Designing a minibinder against bacterial lipid A deacylase

The site on lipid A deacylase poses a mixed chemical problem. Its strands set greasy and aromatic side chains beside serines and a histidine, while the adjoining loops carry positive charges. A binder has to bury hydrophobic surface without stranding the polar groups it cuts off from water.

Target sequence: MKKLQLATNLVIPTLISLASPMLHAQPVQSSTTALYLQYGSAEHGTDSWAGGIMLPWNWSYALGPGRMTGYWDLSLSRWSSDYQGGNRSTWVLGAQPTLRWRPAQGLSPWFLQAGLGLSYATNHRYISDHKEFSTRYNFASHIGIGYLFGEQLKNEISLRFEHQSNAGIKRPNPGENFLQLRYARHF

Starting binder, 68 residues: DDDDDIDDFLERFKKTAEERMEKLLDALKSGDLNFSPDDAIDNIEIIFFYYILFGGGEEFDRLMNFLA

Folding the sequences together gives this model.
């Protein structure tokens, strides 16, 4: 019990601490909270609508010709699948720590990002006529590219590819792959 | 569903991850690397989450030492 609590208390702060290098220039309002709306499409007619919040880390790191930042991506998604002649809705909570890289030392409106986290189907396992997930907890990962625009670059649009599966913990585990379009507004 | 028990999920993950890391190490040593892109994604996820959750272990350390 104490070893587990110590590991948890050390791993999370240590990861945050390692992401806090000695920064000279950063950050002037470069990282702000955002709310988003997102649509995704998967194979066999499954789609999703999602909304969520992007909670920025207070961390910035120069990497090559660009700059890395990060945020917590907290989401609620409705996955809509065809099942037994009707529509099945699966409501999925998600939390993905996400790393974002912007070229031109963080000044480019373009960004690349990747995240890896967990999801939880709150009402029941995802099932369609073509796929059955065996667990309500699943891993979620994504890569994405996006563009910041508008006044003070407070708007963003991104294209994301997200994979969810339980990594073989329980079968069947066919996984699901979404191509997603997101609009986010920073405040 | 009994899928709501996070402790059971983590226990299963730990066991599965350790087994998959050992199988991956054996495949790397033998050069027999035949797995799909989805399997590759899952292996990367398992390695990363295993380190975050458990800080390492014998199977993880052997795999990382081989890759170094």
């Amino acid at each position: 019990m104490k070893k587990l609590q110590l590991a948890t208390n050390l791993v999370i702060p240590t990861l945050i601490s390692l992401a806090s290098p000695m920064l000279h220039a950063q950050p002037v309002q470069s990282s702000t909270t955002a709310l988003y709306l997102q649509y995704g499409s998967a194979e066999h007619g499954t789609d999703s609508w999602a909304g969520g919040i992007m909670l920025p880390w207070n961390w910035s790191y120069a990497l090559g010709p660009g700059r890395m930042t990060g945020y917590w991506d907290l989401s609620l998604s409705r996955w809509s699948s065809d099942y037994q002649g009707g529509n099945r809705s699966t409501w999925v909570l998600g939390a993905q720590p996400t790393l974002r890289w912007r070229p031109a030392q963080g000044l480019s409106p373009w960004f690349l990002q990747a995240g890896l986290g967990l999801s939880y189907a709150t009402n029941h396992r995802y099932i369609s006529d073509h796929k059955e997930f065996s667990t309500r907890y699943n891993f979620a990962s994504h890569i994405g590219i996006g563009y910041l625009f508008g006044e003070q670059l407070k708007n963003e649009i991104s294209l994301r590819f997200e994979h969810q599966s339980n990594a073989g913990i329980k079968r069947p585990n066919p996984g699901e792959n979404f191509l997603q379009l997101r609009y986010a507004r920073h405040f | 569903d009994d899928d709501d028990d996070i402790d059971d999920f983590l226990e299963r993950f730990k066991k599965t991850a350790e087994e998959r890391m050992e199988k991956l190490l054996d495949a790397l040593k033998s050069g027999d690397l035949n797995f799909s892109p989805d399997d590759a994604i899952d292996n990367i996820e398992i390695i990363f989450f295993y380190y975050i959750l458990f800080g390492g272990g014998e199977e993880f350390d052997r795999l990382m030492n081989f890759l170094a």

Every structure here is generated by a model, and every effect on binding is predicted from those structures, not measured. Each round makes swaps in the incumbent, the best design so far. Swaps always refer to the binder, and residues numbered above 100 belong to the target.

Round 1. The swaps under evaluation are Phe9Asp in helix 1 and Asp42Tyr and Ile52Leu in helix 2, and the result is a predicted looser binder than the start. Neither design settles into a reliable pose, so contacts cannot explain the difference. The start remains the incumbent.

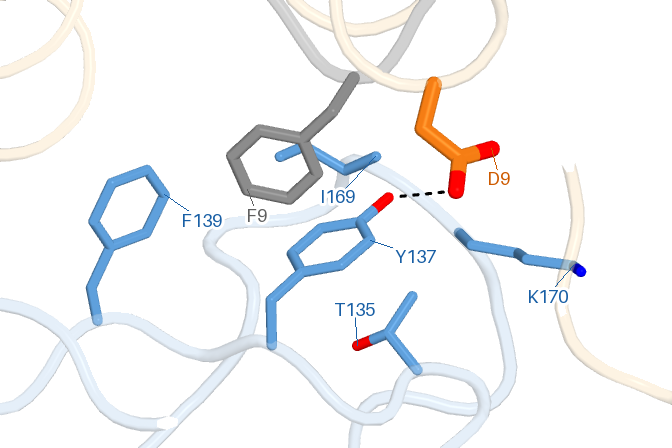
Phe9Asp near target Tyr137, Phe139 and Ile169, with the old side chain gray, the new one orange and target residues blue. The close-ups each come from a single predicted structure, whose polar contacts are dashed; the description keeps to bonds found in a majority of the models.

Round 2. For the Asp3Ser, Ile6Val and Phe49Asp variant, predicted affinity falls. The swaps lie in the opening loop, helix 1 and helix 2, respectively, but there is again no trustworthy interface to interpret. None is kept.

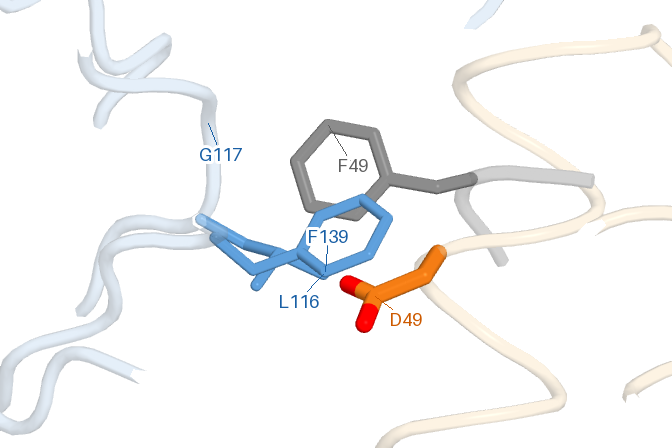
Phe49Asp beside target Leu116, Gly117 and Phe139.

Round 3. For the Asp42Glu variant, modelled binding improves. A credible pose emerges, with Glu42 on helix 2 hydrogen-bonding to target His163 and Ser165 and resting against Ala167. The charge is unchanged, so the extra methylene probably gives the carboxylate the reach it needs. This variant becomes the incumbent.

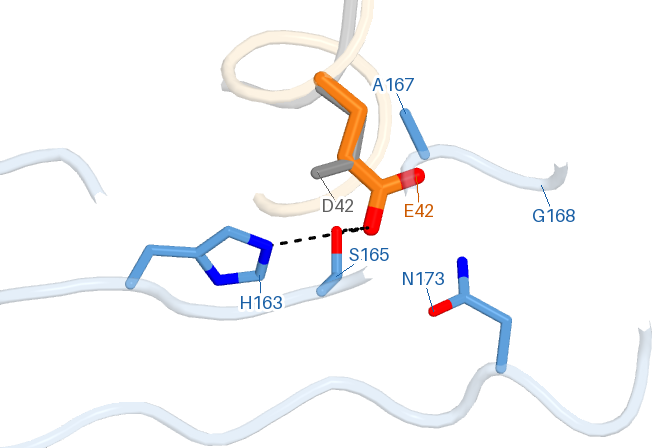
Asp42Glu near target His163, Ser165 and Ala167, with the old binder laid onto the new pose.

Round 4. Ile6Phe, Lys23Glu and Leu53Phe are evaluated together, and the resulting binder is predicted to be tighter. None of the old residues held a steady contact. Now Phe6 lies against target Leu118 and Tyr137, Phe53 on helix 2 grazes Leu118, and Glu23 on helix 1 stays unengaged. The pose shifts, bringing binder Ile46 onto target Ala167 and costing Glu42 its bond to His163. Added hydrophobic burial plausibly helps, though no swap is isolated. All three carry forward.

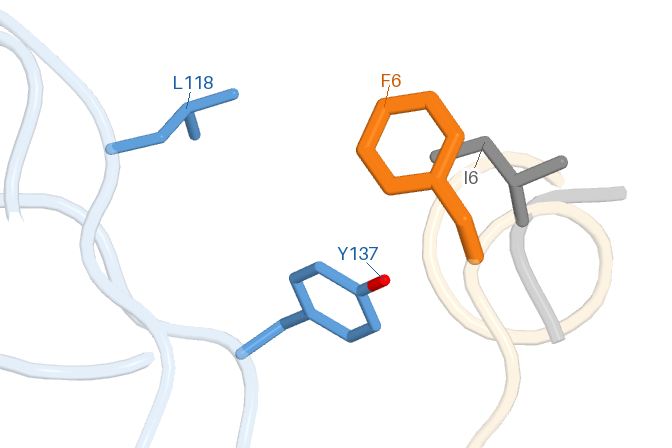
Ile6Phe beside target Leu118 and Tyr137.

Round 5. For the Asp5Leu, Arg20Phe and Phe48Glu variant, computed affinity falls sharply. In the incumbent, loop residue Asp5 brushes target Tyr137, Arg20 on helix 1 hydrogen-bonds to the Ala167 backbone, and Phe48 on helix 2 covers Leu116. The variant cannot be placed reliably, perhaps because it removes a hydrogen-bond donor and puts a charge against a leucine. It is dropped.

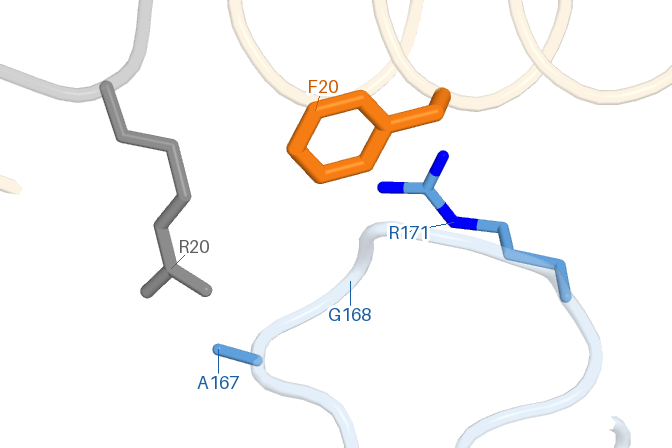
Arg20Phe near target Ala167, Gly168 and Arg171, with the variant laid onto the earlier pose.

Round 6. For the Arg12Trp and Glu45His variant, binding is expected to deteriorate greatly. Arg12 on helix 1 leans on target Ile169, close to the like charge of Lys170. Glu45 on helix 2 meets target Phe139 and hydrogen-bonds to Ser141. Replacing both leaves no dependable pose. Rigid rings may fit poorly where flexible chains sat, but either swap could be responsible. The incumbent stays.

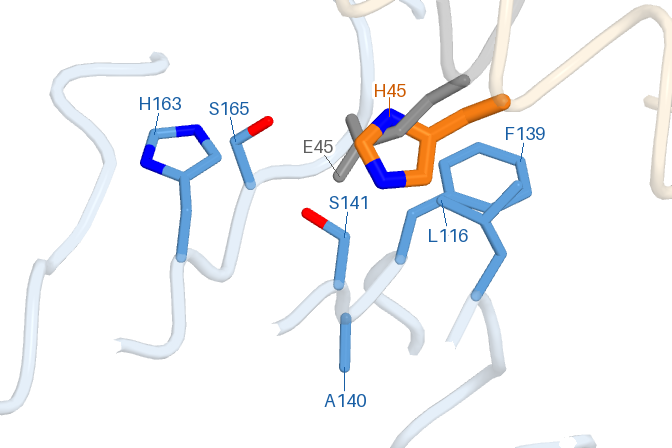
Glu45His among target Leu116, Phe139, Ser141 and His163.

Round 7. The pair under evaluation is Phe13Leu and Asp38Thr, and it gives a predicted tighter binder. On helix 1, Leu13 keeps target Phe139 but releases Ile169. On helix 2, Thr38 only skims His163, where Asp38 sat snugly. Binder Ile41 also leaves His163, while Glu42 regains its bond there, Glu45 reaches Leu116 and Arg12 meets Lys170. The swaps may let their neighbours settle better, and both are kept.

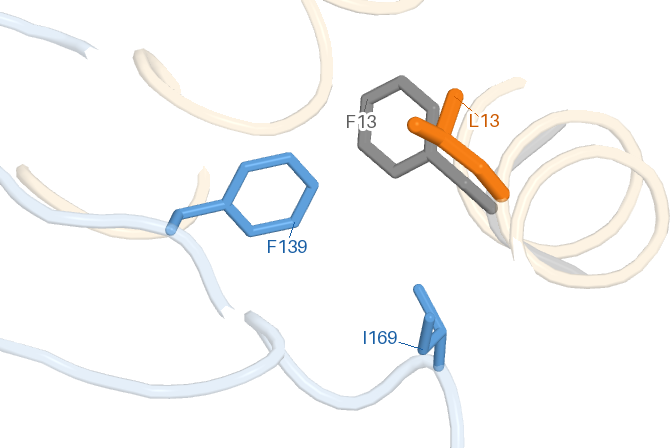
Phe13Leu beside target Phe139 and Ile169.

Round 8. For the Glu45Val variant, predicted affinity falls. Glu45 spans target Leu116, Phe139 and Ser141, hydrogen-bonding to the last, whereas valine retains only Phe139. This lone swap suggests that the position benefits from length and a polar tip. Glu45 stays.

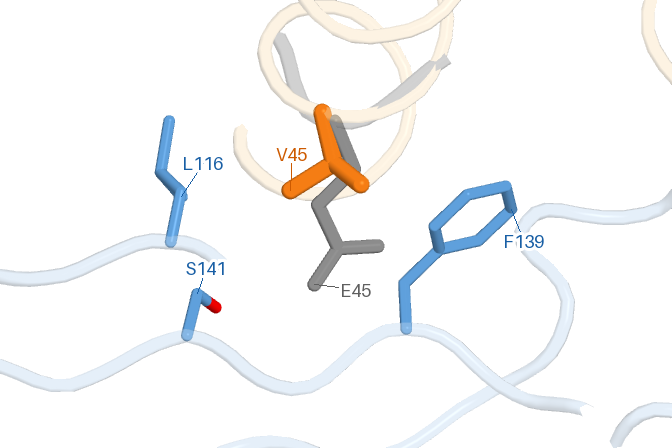
Glu45Val near target Leu116, Phe139 and Ser141, with the old binder laid onto the new pose.

Round 9. For the Ile46Trp variant, modelled binding deteriorates severely. Ile46 on helix 2 nestles against target Ala167, and with tryptophan no convincing pose remains. The large indole probably lacks room beside that loop. The swap is discarded.

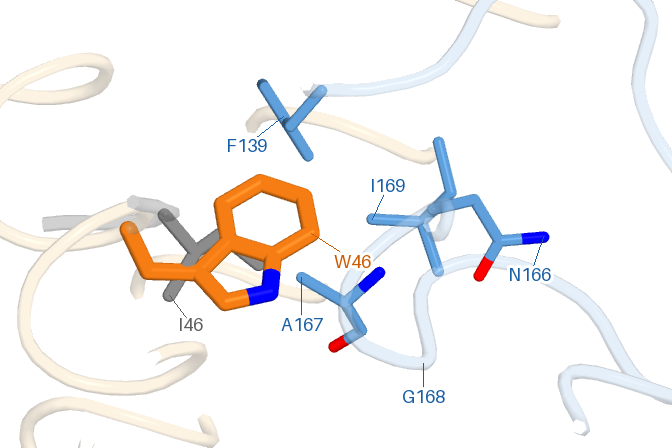
Ile46Trp near target Phe139, Ala167 and Ile169, with the variant laid onto the earlier pose.

Round 10. Thr38Leu and Phe60Tyr are evaluated next, and the binder is predicted to be about as tight as the incumbent. Leu38 makes fuller contact with target His163, to no evident benefit, while position 60 on helix 3 has no lasting contact in either form. Neither swap is adopted here.

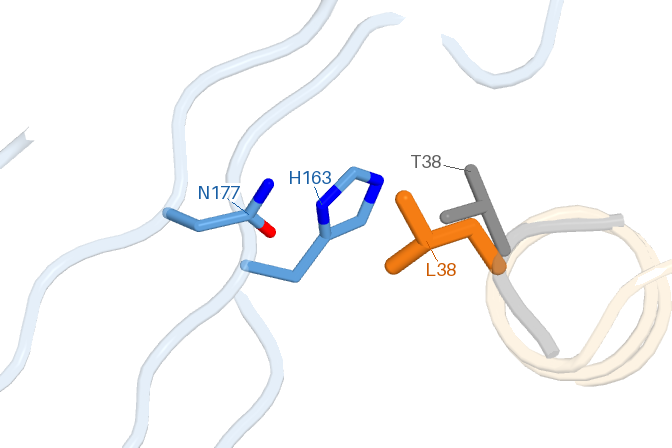
Thr38Leu near target His163 and Asn177, with the old binder laid onto the new pose.

Round 11. For the Glu45Ser and Phe49Gln variant, expected affinity falls. Phe49 covers target Leu116, Gly117, Leu118 and Phe139, but both new residues reach only Phe139, and the bond to Ser141 disappears. Binder Asp3 and Asp4 lose their salt bridges, although Asp4 and Ile41 gain other contacts. Poorer coverage of the strands is a likely cause, and the incumbent stands.

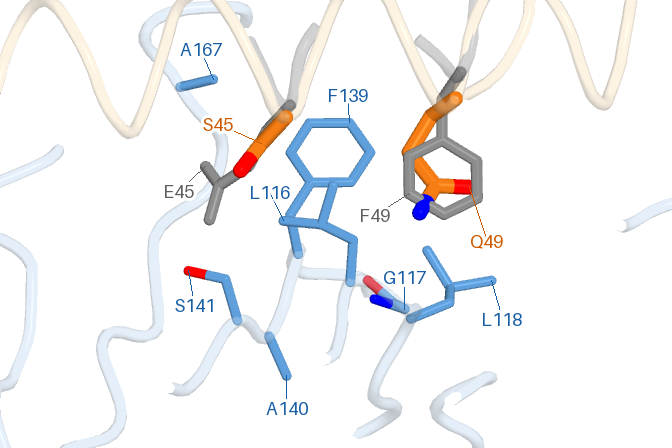
Glu45Ser and Phe49Gln beside target Leu116, Leu118, Phe139 and Ser141.

Round 12. For the Phe9Tyr, Ile41Thr and Ile46Asp variant, computed binding deteriorates steeply. In the incumbent, Phe9 sits among target Tyr137, Phe139 and Ile169, Ile41 on helix 2 grazes Ser141 and His163, and Ile46 meets Ala167. Each swap adds polarity, and the cost of burying it may explain why no reliable pose survives. All are dropped.

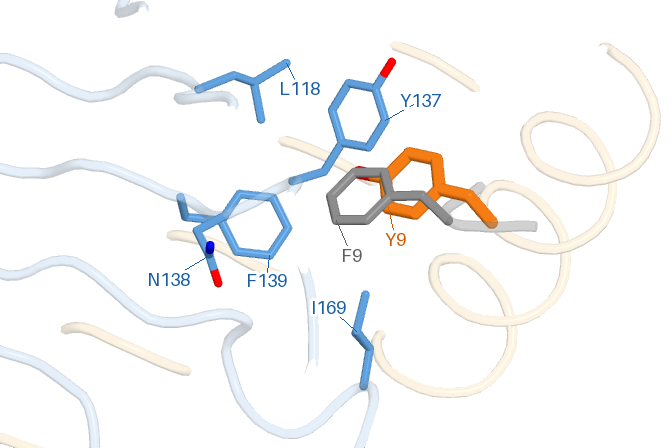
Phe9Tyr near target Tyr137, Phe139 and Ile169, with the variant laid onto the earlier pose.

Round 13. Under evaluation are Phe6Val, Glu45Gln and Phe49Met, which yield a predicted looser binder. Val6 scarcely reaches target Tyr137, where Phe6 rested. Yet Met49 keeps the partners of Phe49, and Gln45 keeps the Ser141 hydrogen bond while adding bonds to Ser165 and the His163 backbone. Losing the aromatic rings may outweigh those gains, but the contacts do not settle it. The incumbent holds.

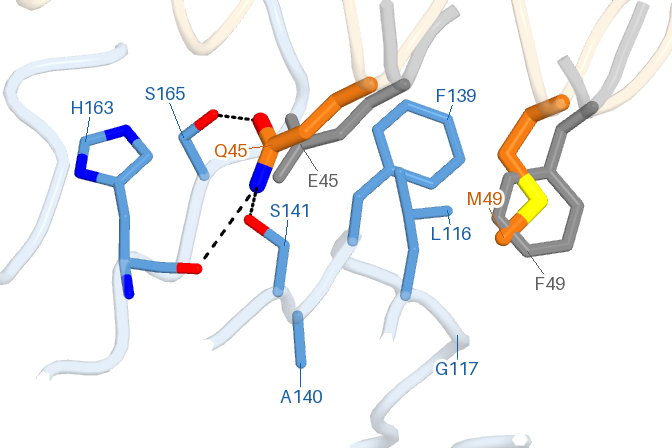
Glu45Gln and Phe49Met near target Leu116, Phe139, Ser141 and Ser165.

Round 14. For the Asp4Phe and Glu45Gln variant, predicted affinity stays roughly level. Loop position 4 trades a salt bridge with target Arg136 for contact with Tyr120 and Tyr137, and Gln45 again adds hydrogen bonds. Meanwhile binder Asp3 loses Lys170, Phe6 loses Tyr137 and Phe9 loses Phe139. Gains and losses seem to cancel, and neither swap is kept.

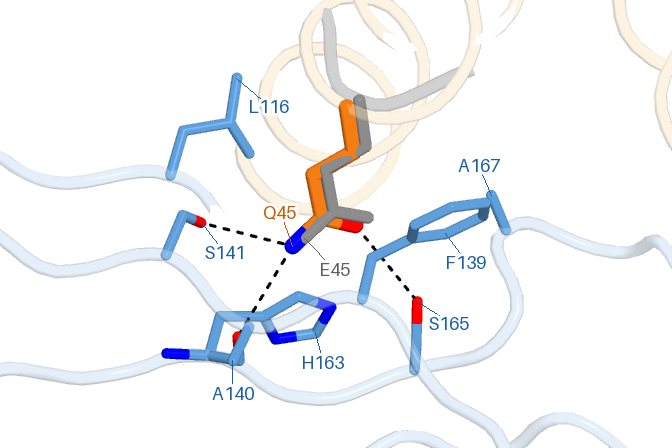
Glu45Gln near target Ser141, His163 and Ser165, with the old binder laid onto the new pose.

Round 15. For the Asp3Met and Phe9Val variant, modelled binding persists about unchanged. Met3 gives up the salt bridge to target Lys170 and brushes Arg136, while Val9 keeps only Tyr137. Binder Asp4 exchanges its salt bridge for hydrogen bonds to the Arg136 and Tyr137 backbone, which may compensate. The incumbent remains.

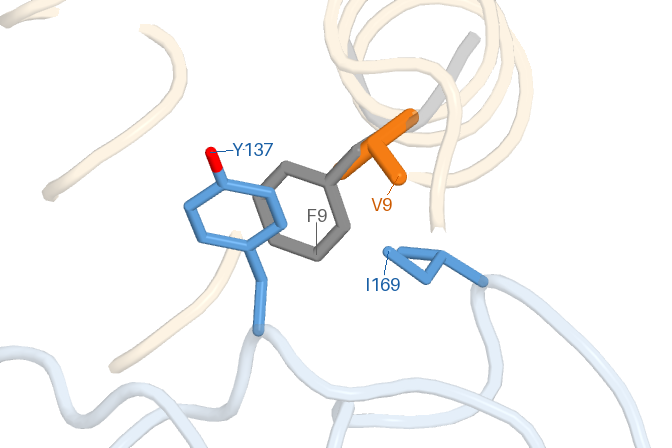
Phe9Val near target Tyr137 and Ile169, with the old binder laid onto the new pose.

Round 16. Asp5Ser, Thr38Leu and Ile46Leu are evaluated together, and the resulting binder is predicted to be tighter. Position 5 still grazes target Tyr137, Leu38 sits more fully against His163, and position 46 still meets Ala167. Since Leu38 brought no clear gain alongside Phe60Tyr, the contacts leave this improvement largely unexplained. All three carry forward.

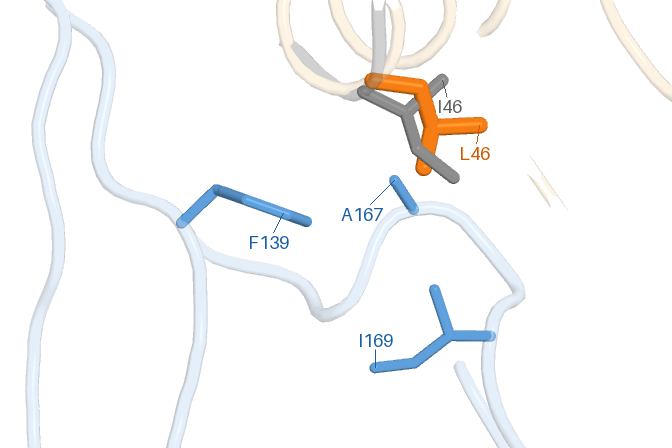
Ile46Leu beside target Phe139, Ala167 and Ile169.

The round 16 design is the best overall, with a confidently modelled interface and far better predicted binding than the start. Its net swaps are Asp5Ser, Ile6Phe, Phe13Leu, Lys23Glu, Asp38Leu, Asp42Glu, Ile46Leu and Leu53Phe.

Final sequence: DDDDSFDDFLERLKKTAEERMEELLDALKSGDLNFSPLDAIENIELIFFYYIFFGGGEEFDRLMNFLA

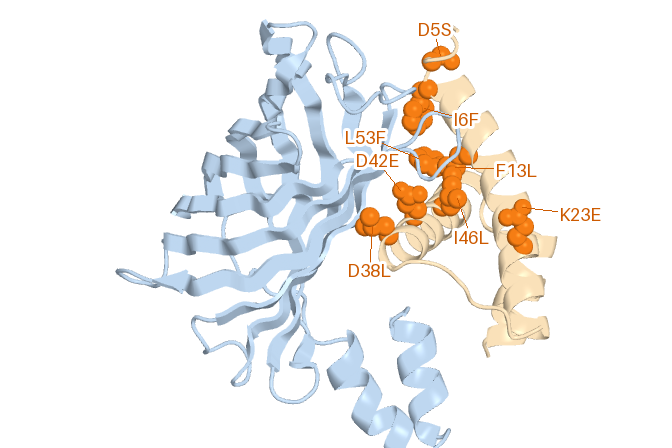
The final complex, with the target pale blue, the binder pale orange and side chains that differ from the start as orange spheres.

The predictions favor long polar side chains on helix 2: glutamate at 42 for target His163 and Ser165, and glutamate, or possibly glutamine, at 45 for Ser141. Beside them, they favor a medium aliphatic residue at 46 against target Ala167. Binder phenylalanines at 6, 9, 48, 49 and 53 cover the target patch of Leu116, Leu118, Tyr137 and Phe139, although their individual worth is untested and valine at 9 is tolerated in one combination. At the edges, binder Arg20 bonds to the Ala167 backbone, and Asp3 and Asp4 form apparently replaceable salt bridges with Lys170 and Arg136. The predictions argue against short side chains at 42 or 45, great bulk at 46 and, less certainly because those swaps came in groups, polar or charged replacements at 9, 46, 48 and 49.